# Side-chain requirements of a nanobody directed against Cmr5

The site on Cmr5, a protein of bacterial type III-B CRISPR systems, posed a problem of mixed chemistry. Its largely helical surface placed tryptophan, methionine and alanine side chains among glutamines and charged residues. A binder to such a surface has to shield nonpolar groups from water while leaving polar ones solvated or paired.

Target sequence: MTHPTLEQQRAQNAWDVSANYDKELVNIAKGLPALIMNSGLMQVLAFCHDKGGKHEKVATDLRQWLSTRRIGELNNADFNAVMQALLNAKPHDYQRINAEAFAWLKWLRQMAAARVKQ

Starting nanobody: QLQLVETGGGLVKPGGSLRLSCVVSGFSLTDAYMAWVRQAPGKELEWVSSILDDGKYKYYEDSVKGRFTISTDNAKNTLYLQMSSLKPEDTAVYYCARLPNKPSSSGDGNIHWGQGTQVTVSS

Here is the predicted structure of the unmutated complex.
Amino acid sequence: MTHPTLEQQRAQNAWDVSANYDKELVNIAKGLPALIMNSGLMQVLAFCHDKGGKHEKVATDLRQWLSTRRIGELNNADFNAVMQALLNAKPHDYQRINAEAFAWLKWLRQMAAARVKQ
Amino acid sequence: QLQLVETGGGLVKPGGSLRLSCVVSGFSLTDAYMAWVRQAPGKELEWVSSILDDGKYKYYEDSVKGRFTISTDNAKNTLYLQMSSLKPEDTAVYYCARLPNKPSSSGDGNIHWGQGTQVTVSS
Repeated sequence: MTHPTLEQQRAQNAWDVSANYDKELVNIAKGLPALIMNSGLMQVLAFCHDKGGKHEKVATDLRQWLSTRRIGELNNADFNAVMQALLNAKPHDYQRINAEAFAWLKWLRQMAAARVKQ
Repeated sequence: QLQLVETGGGLVKPGGSLRLSCVVSGFSLTDAYMAWVRQAPGKELEWVSSILDDGKYKYYEDSVKGRFTISTDNAKNTLYLQMSSLKPEDTAVYYCARLPNKPSSSGDGNIHWGQGTQVTVSS
């Protein structure tokens, strides 16, 4: 295999980060797509950051993945850096970041569920 | 080095059965987390099933539960997916994958993918 596809890269990252996810982290990951759909990516990232704990763990894993995609100014996983990049994003780039979040979360919830024993 | 070769795909009528095989080399199945993943025409990859800890844990995507069975035969170094009650929406290329126990930070923890076998469910 010379170069993995983007789908394979998403799957690989989701498998790596979910290695030590417990049931609560899996449940948080399963719920994030609906929250983002209803409230928007920025509001959900801010909610998770404020709540801390396991919500912030999953949100941090999401921000780290998004930063690897380097869409617009999003190249740093720090919470404030991500929020600023989203605030500054042109509509097309914001849409790409949002789509990437959903695509990665699809893999995360499946990989984390398959990896948690019970 | 590591090789995963899928066979057993084909054309089958709705309600029919197929058994997919994935012959592996370069690693031991007893120590591996293995998965079946599929891609329907024009769609993204979809996780189907996984098997862990030499068969102690088996997981299935909701739409295939009760119809598909994942298993291994360590003597033959082969992973299987027994598919029954097949539906047109099961039409896809099916891939087996080795899921590493360690992070991919050095490249040695990469998921390894087979090249796939076509399953077509049609009247």

All structures and effects on binding came from a model, and none was tested experimentally. Residues were numbered sequentially along each chain, without an antibody numbering scheme. Each mutant was built on and compared with the current lead, initially the starting nanobody.

## L99K + K102R

Predicted affinity decreased sharply with L99K + K102R. In the binder's CDR3 loop, Leu99 had rested against target Trp15, while Lys102 had only grazed target Asp16. The mutant could not be placed reliably, plausibly because lysine brought a charge into a nonpolar contact.

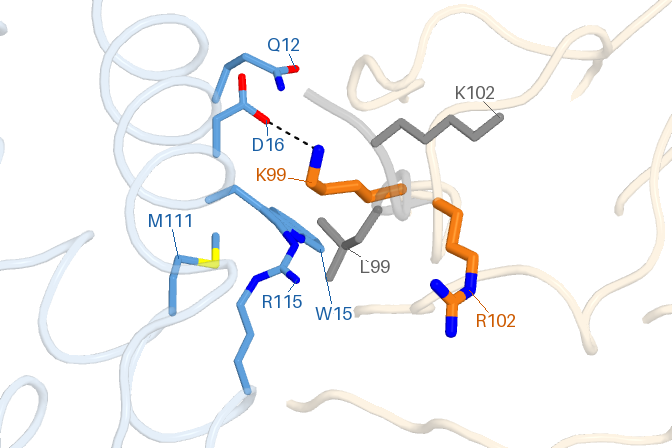
L99K + K102R near target Trp15, Asp16 and Met111, with old side chains in gray, new ones in orange and target residues in blue. The close-ups each come from a single predicted structure, whose polar contacts are dashed; the text goes by what most predictions agree on, which may be fewer bonds.

## Y33I + Y59D

The calculation disfavored Y33I + Y59D. In CDR1, Ile33 kept the contact with target Trp15 and added Gln118. In CDR2, Asp59 exchanged tyrosine's packing on target Ala114 and hydrogen bond to the Val116 backbone for a salt bridge to Lys117. Binder Asp53 and Tyr57 both lost that lysine, suggesting that the new bridge merely displaced existing interactions.

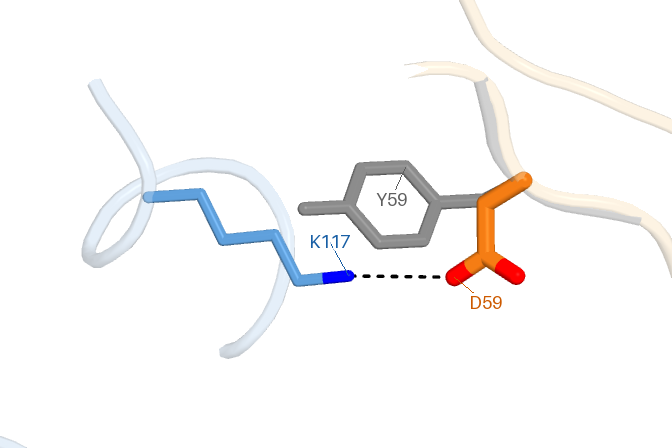
Y59D beside target Lys117, with the old binder laid onto the new pose.

## L52F + I111L

By the model, L52F + I111L was far less likely to bind. Leu52 in CDR2 had skirted target Ala114, Arg115 and Lys117, while Ile111 in CDR3 had met target Gln12 through packing and a backbone hydrogen bond. No dependable pose emerged. Both positions stayed hydrophobic, so shape was the likelier difficulty.

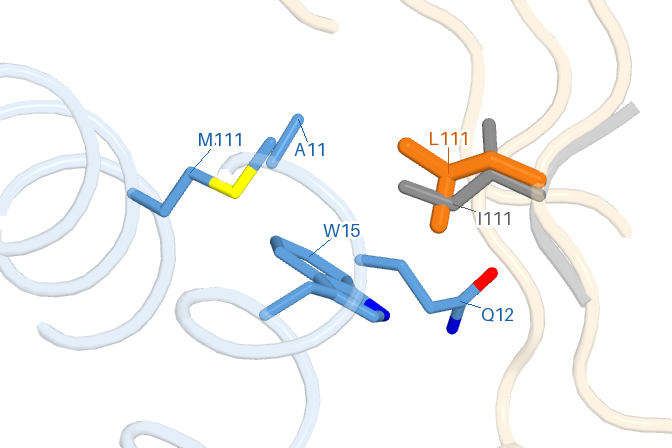
I111L among target Ala11, Gln12, Trp15 and Met111.

## P100D + S104K

P100D + S104K was strongly disfavored by the calculation. In CDR3, Pro100 had lain against target Trp15, and Ser104 had hydrogen-bonded to target Asp16. The new binding geometry was uncertain, but replacing proline may have both loosened the loop and removed nonpolar cover from the tryptophan.

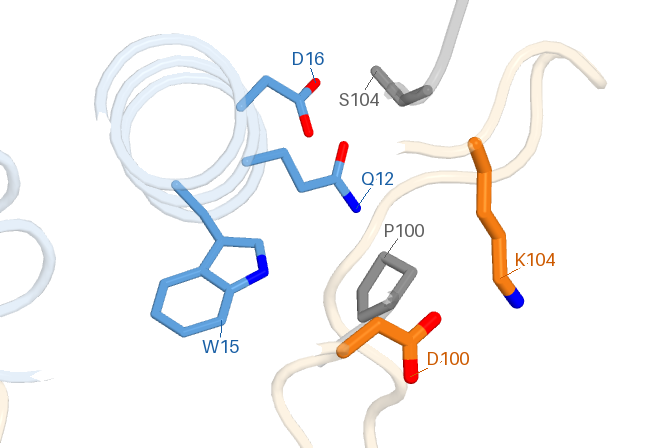
P100D + S104K with target Gln12, Trp15 and Asp16.

## S104N + N110D

S104N + N110D left predicted affinity essentially unchanged and was not retained. Binder Asn104 preserved a hydrogen bond to target Asp16, its amide apparently substituting for the serine hydroxyl. CDR3 position 110 remained at the margin of target Gln12.

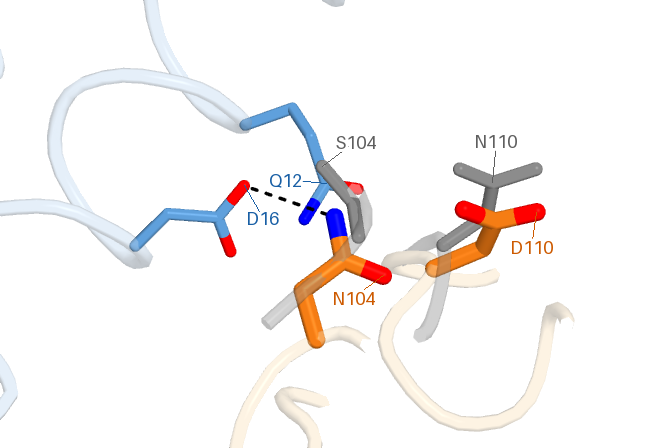
S104N + N110D beside target Gln12 and Asp16.

## D53V + I111N

A large decrease in predicted affinity followed D53V + I111N. Valine could not maintain the salt bridge from CDR2 Asp53 to target Lys117, and asparagine put a polar group where binder Ile111 had packed against target Gln12. Either loss could explain the absence of a credible pose.

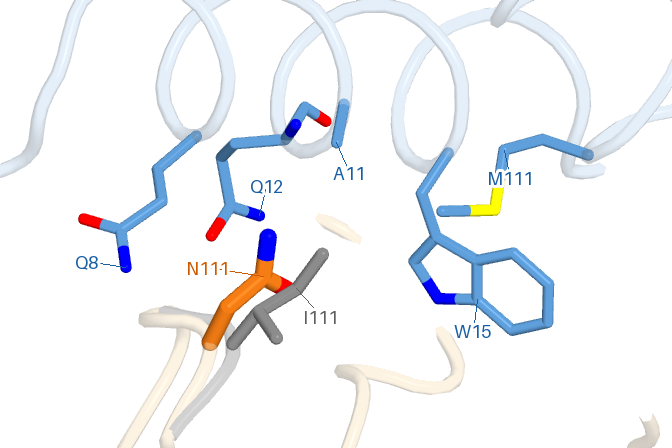
I111N near target Ala11, Gln12 and Trp15, with the mutant laid onto the earlier design's pose.

## D53Q + I111Y

D53Q + I111Y made binding much less likely in the model. The charge facing target Lys117 was again removed, while a bulky ring replaced the isoleucine beside target Gln12. Crowding was possible, although the modelled complex was too uncertain to establish it.

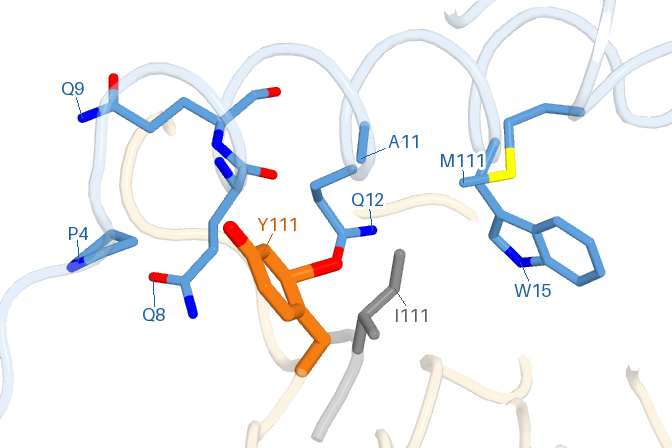
I111Y with target Gln8, Ala11, Gln12 and Trp15.

## Y57D + L99V

The calculation heavily disfavored Y57D + L99V. Tyr57 in CDR2 had lain along target Lys117, and binder Leu99 against target Trp15. No reliable arrangement was found, perhaps because the shorter replacements could not supply the same packing, whatever aspartate's attraction to lysine.

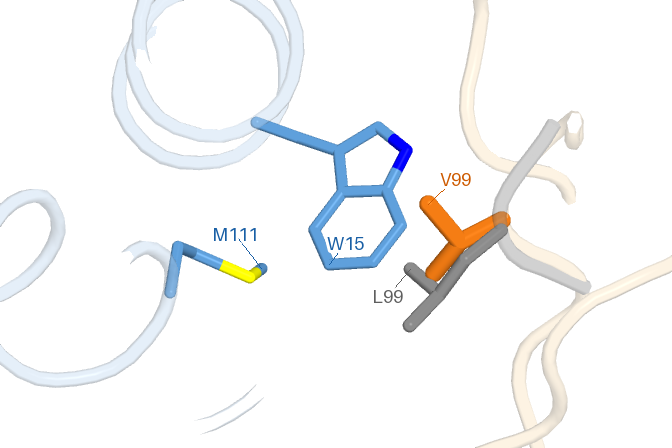
L99V near target Trp15 and Met111, with the mutant superimposed on the earlier design's pose.

## L99M + I111M

L99M + I111M was about as likely to bind as the current lead, by the model, and was set aside. Binder Met99 touched target Trp15 and Met111, while the binder's own Met111 spread across target Ala11, Gln12 and Trp15. Flexible nonpolar chains seemed to fit here, although the added contacts brought no predicted advantage.

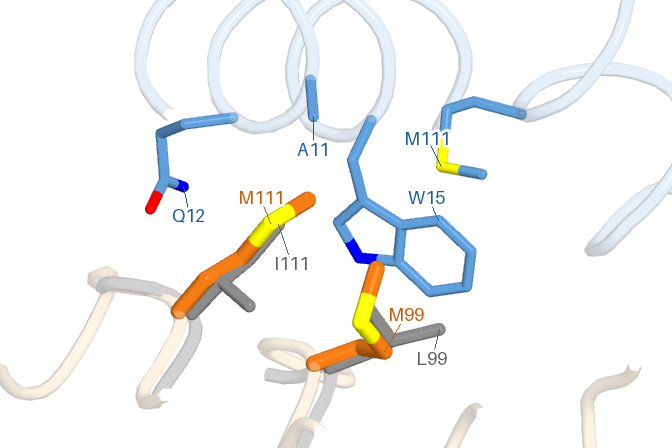
L99M + I111M against target Ala11, Gln12, Trp15 and Met111.

## Y33N + L99A

With Y33N + L99A, predicted affinity decreased steeply. Both original binder side chains had contacted target Trp15. Making one polar and the other very small probably uncovered its indole ring, though no trustworthy structure was obtained.

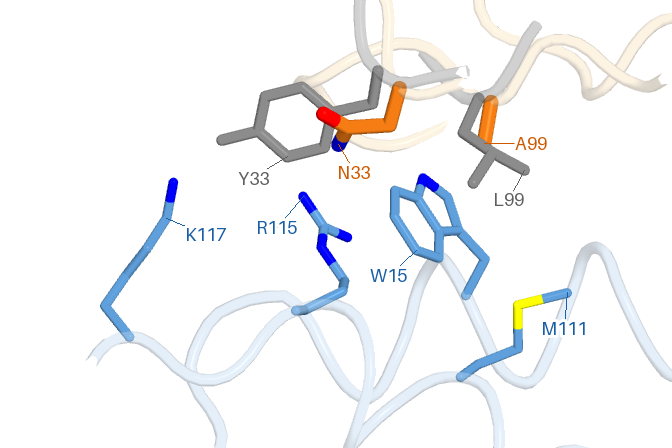
Y33N + L99A near target Trp15, Met111 and Arg115.

## P100Q + G109I

P100Q + G109I was less likely to bind, by the model. The CDR3 backbone at Pro100 and Gly109 had hydrogen-bonded to target Trp15 and Gln12, respectively. The mutant's placement was unresolved. Proline and glycine have unusual backbone preferences, so replacing them may have reshaped the loop.

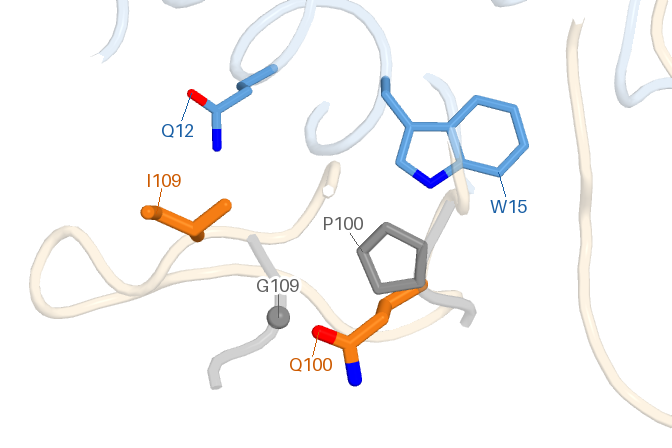
P100Q + G109I beside target Gln12 and Trp15.

## Y59I + L99I

Y59I + L99I greatly decreased predicted affinity. Isoleucine lacked the hydroxyl that binder Tyr59 had offered the target Val116 backbone, and it branched closer to the main chain than binder Leu99, possibly fitting target Trp15 poorly. Without a convincing pose, neither explanation could be checked.

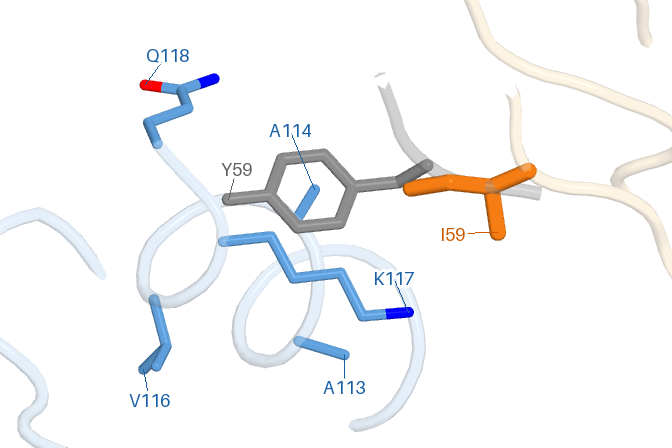
Y59I near target Ala114, Val116 and Lys117.

## L99W + K102H

The model rated L99W + K102H far less likely to bind and settled on no clear complex. Since binder Lys102 had hardly reached the target, an oversized ring replacing the leucine beside target Trp15 seemed the more probable cause.

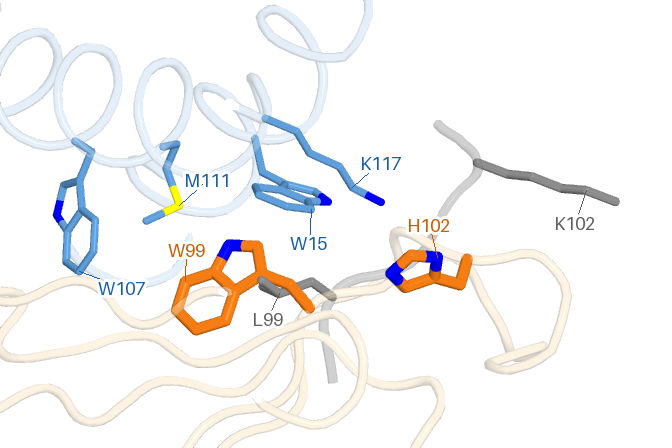
L99W + K102H with target Trp15, Trp107 and Met111.

## Y33V + L52S

Predicted affinity increased greatly with Y33V + L52S, which became the current lead. Binder Val33 still met target Trp15, and Ser52 only brushed target Lys117. Elsewhere, binder Asp54 gained a salt bridge to that lysine, framework Trp47 reached target Met111, and binder Tyr57 reached target Gln118. Binder Tyr59 lost its contacts with target Ala114 and Val116, and Pro100 its packing on target Trp15. The smaller side chains may have let the surfaces settle differently, but neither edit could be credited alone.

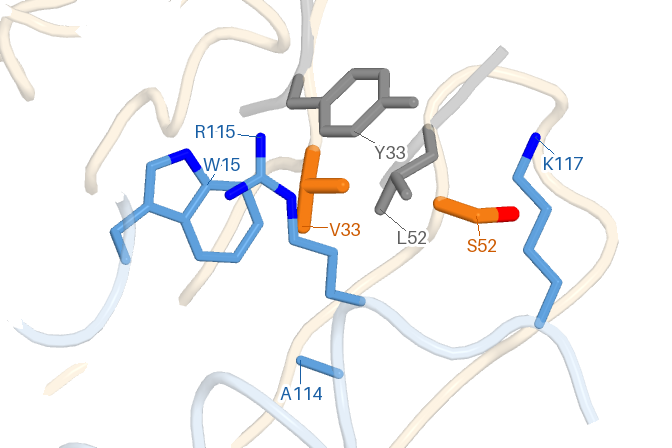
Y33V + L52S near target Trp15, Ala114, Arg115 and Lys117.

## N110F + I111V

Relative to the new lead, the calculation disfavored N110F + I111V. Binder Ile111 had by now spanned target Ala11, Gln12 and Trp15, and the shorter valine lost Ala11. Binder Phe110 scarcely met target Gln12, apparently offering little compensation.

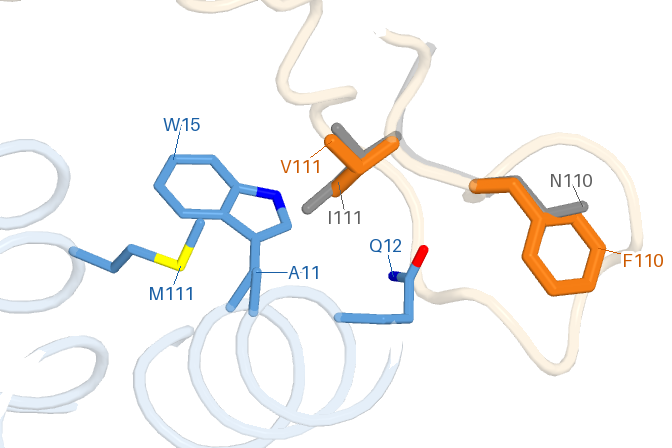
N110F + I111V with target Ala11, Gln12 and Trp15.

## S52M + I111L

S52M + I111L decreased predicted affinity. Binder Leu111 retained isoleucine's partners, and Met52 packed against target Lys117, but binder Asp53 lost its salt bridge to that lysine. Bulk at position 52 may have disturbed the pairing, consistent with the phenylalanine mutant, although both also carried I111L.

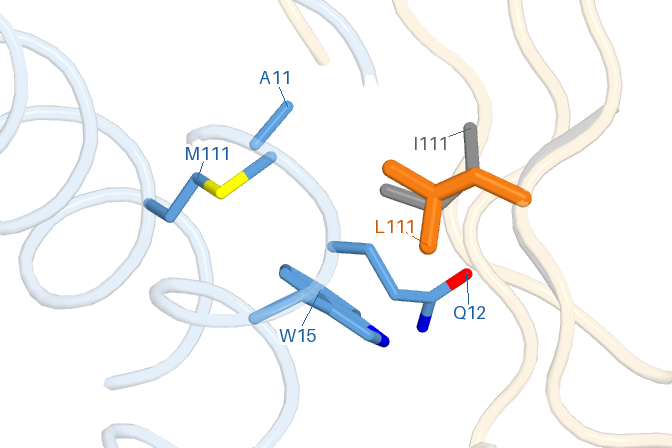
I111L beside target Ala11, Gln12, Trp15 and Met111.

## L29I + N101L

The calculation favored L29I + N101L, and both edits entered the current lead. In CDR3, Asn101 had only grazed target Arg115, whereas Leu101 packed against target Trp15 and formed a backbone hydrogen bond with Arg115. Binder Pro100 gained a similar bond, although some packing was lost elsewhere. CDR1 position 29 made no consistent target contact, so added cover for the tryptophan was the likelier, unproven, explanation.

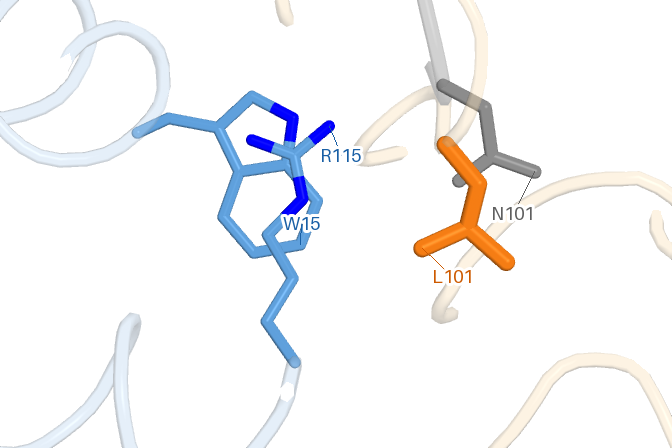
N101L with target Trp15 and Arg115.

## D53N + Y59F

D53N + Y59F made no appreciable difference to predicted affinity and was not kept. Binder positions 53 and 54 both lost their salt bridges to target Lys117. Binder Phe59 gave up the hydrogen bond to target Gln110 and lay against Ala114 and Lys117 instead. New packing here and elsewhere may have offset the polar losses.

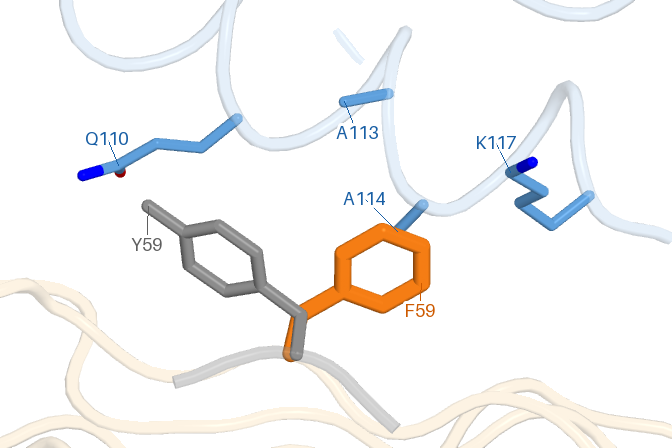
Y59F near target Gln110, Ala114 and Lys117.

## Y33V + L52S + L29I + N101L

The best design overall combined Y33V + L52S with L29I + N101L. Its interface was confidently modelled, and its predicted affinity was far above that of the starting nanobody.

Final sequence: QLQLVETGGGLVKPGGSLRLSCVVSGFSITDAVMAWVRQAPGKELEWVSSISDDGKYKYYEDSVKGRFTISTDNAKNTLYLQMSSLKPEDTAVYYCARLPLKPSSSGDGNIHWGQGTQVTVSS

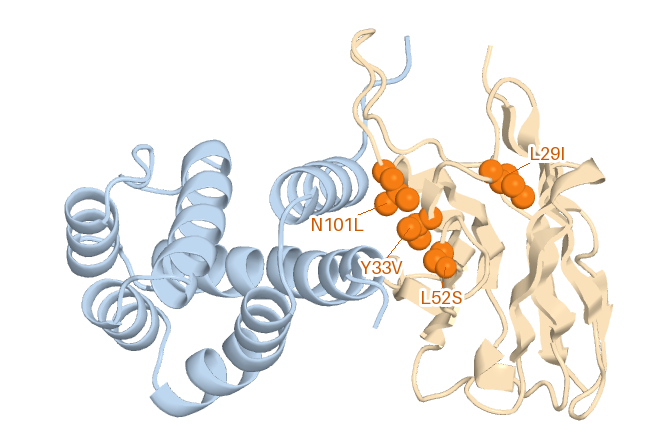
The final complex, with the target in pale blue, the binder in pale orange and side chains differing from the start as orange spheres.

The predictions favored nonpolar cover for target Trp15, supplied by binder Val33, Leu99, Leu101 and Ile111. Around target Lys117 they favored a small residue at binder position 52, with Asp53, Asp54 and Tyr57 alongside, although those salt bridges appeared replaceable when packing increased. The unedited framework completed the interface: Glu44 paired with target Lys106, while Leu45, Trp47 and Trp113 gathered around target Trp107.

Because edits came in pairs, the limits at each position remained inferences. The predictions argued against bulk at binder position 52, replacement of Pro100, and charged, polar, shortened or aromatic side chains at positions 99 and 111. There they favored medium-sized nonpolar residues of a particular shape: leucine or methionine at 99, and isoleucine or methionine at 111.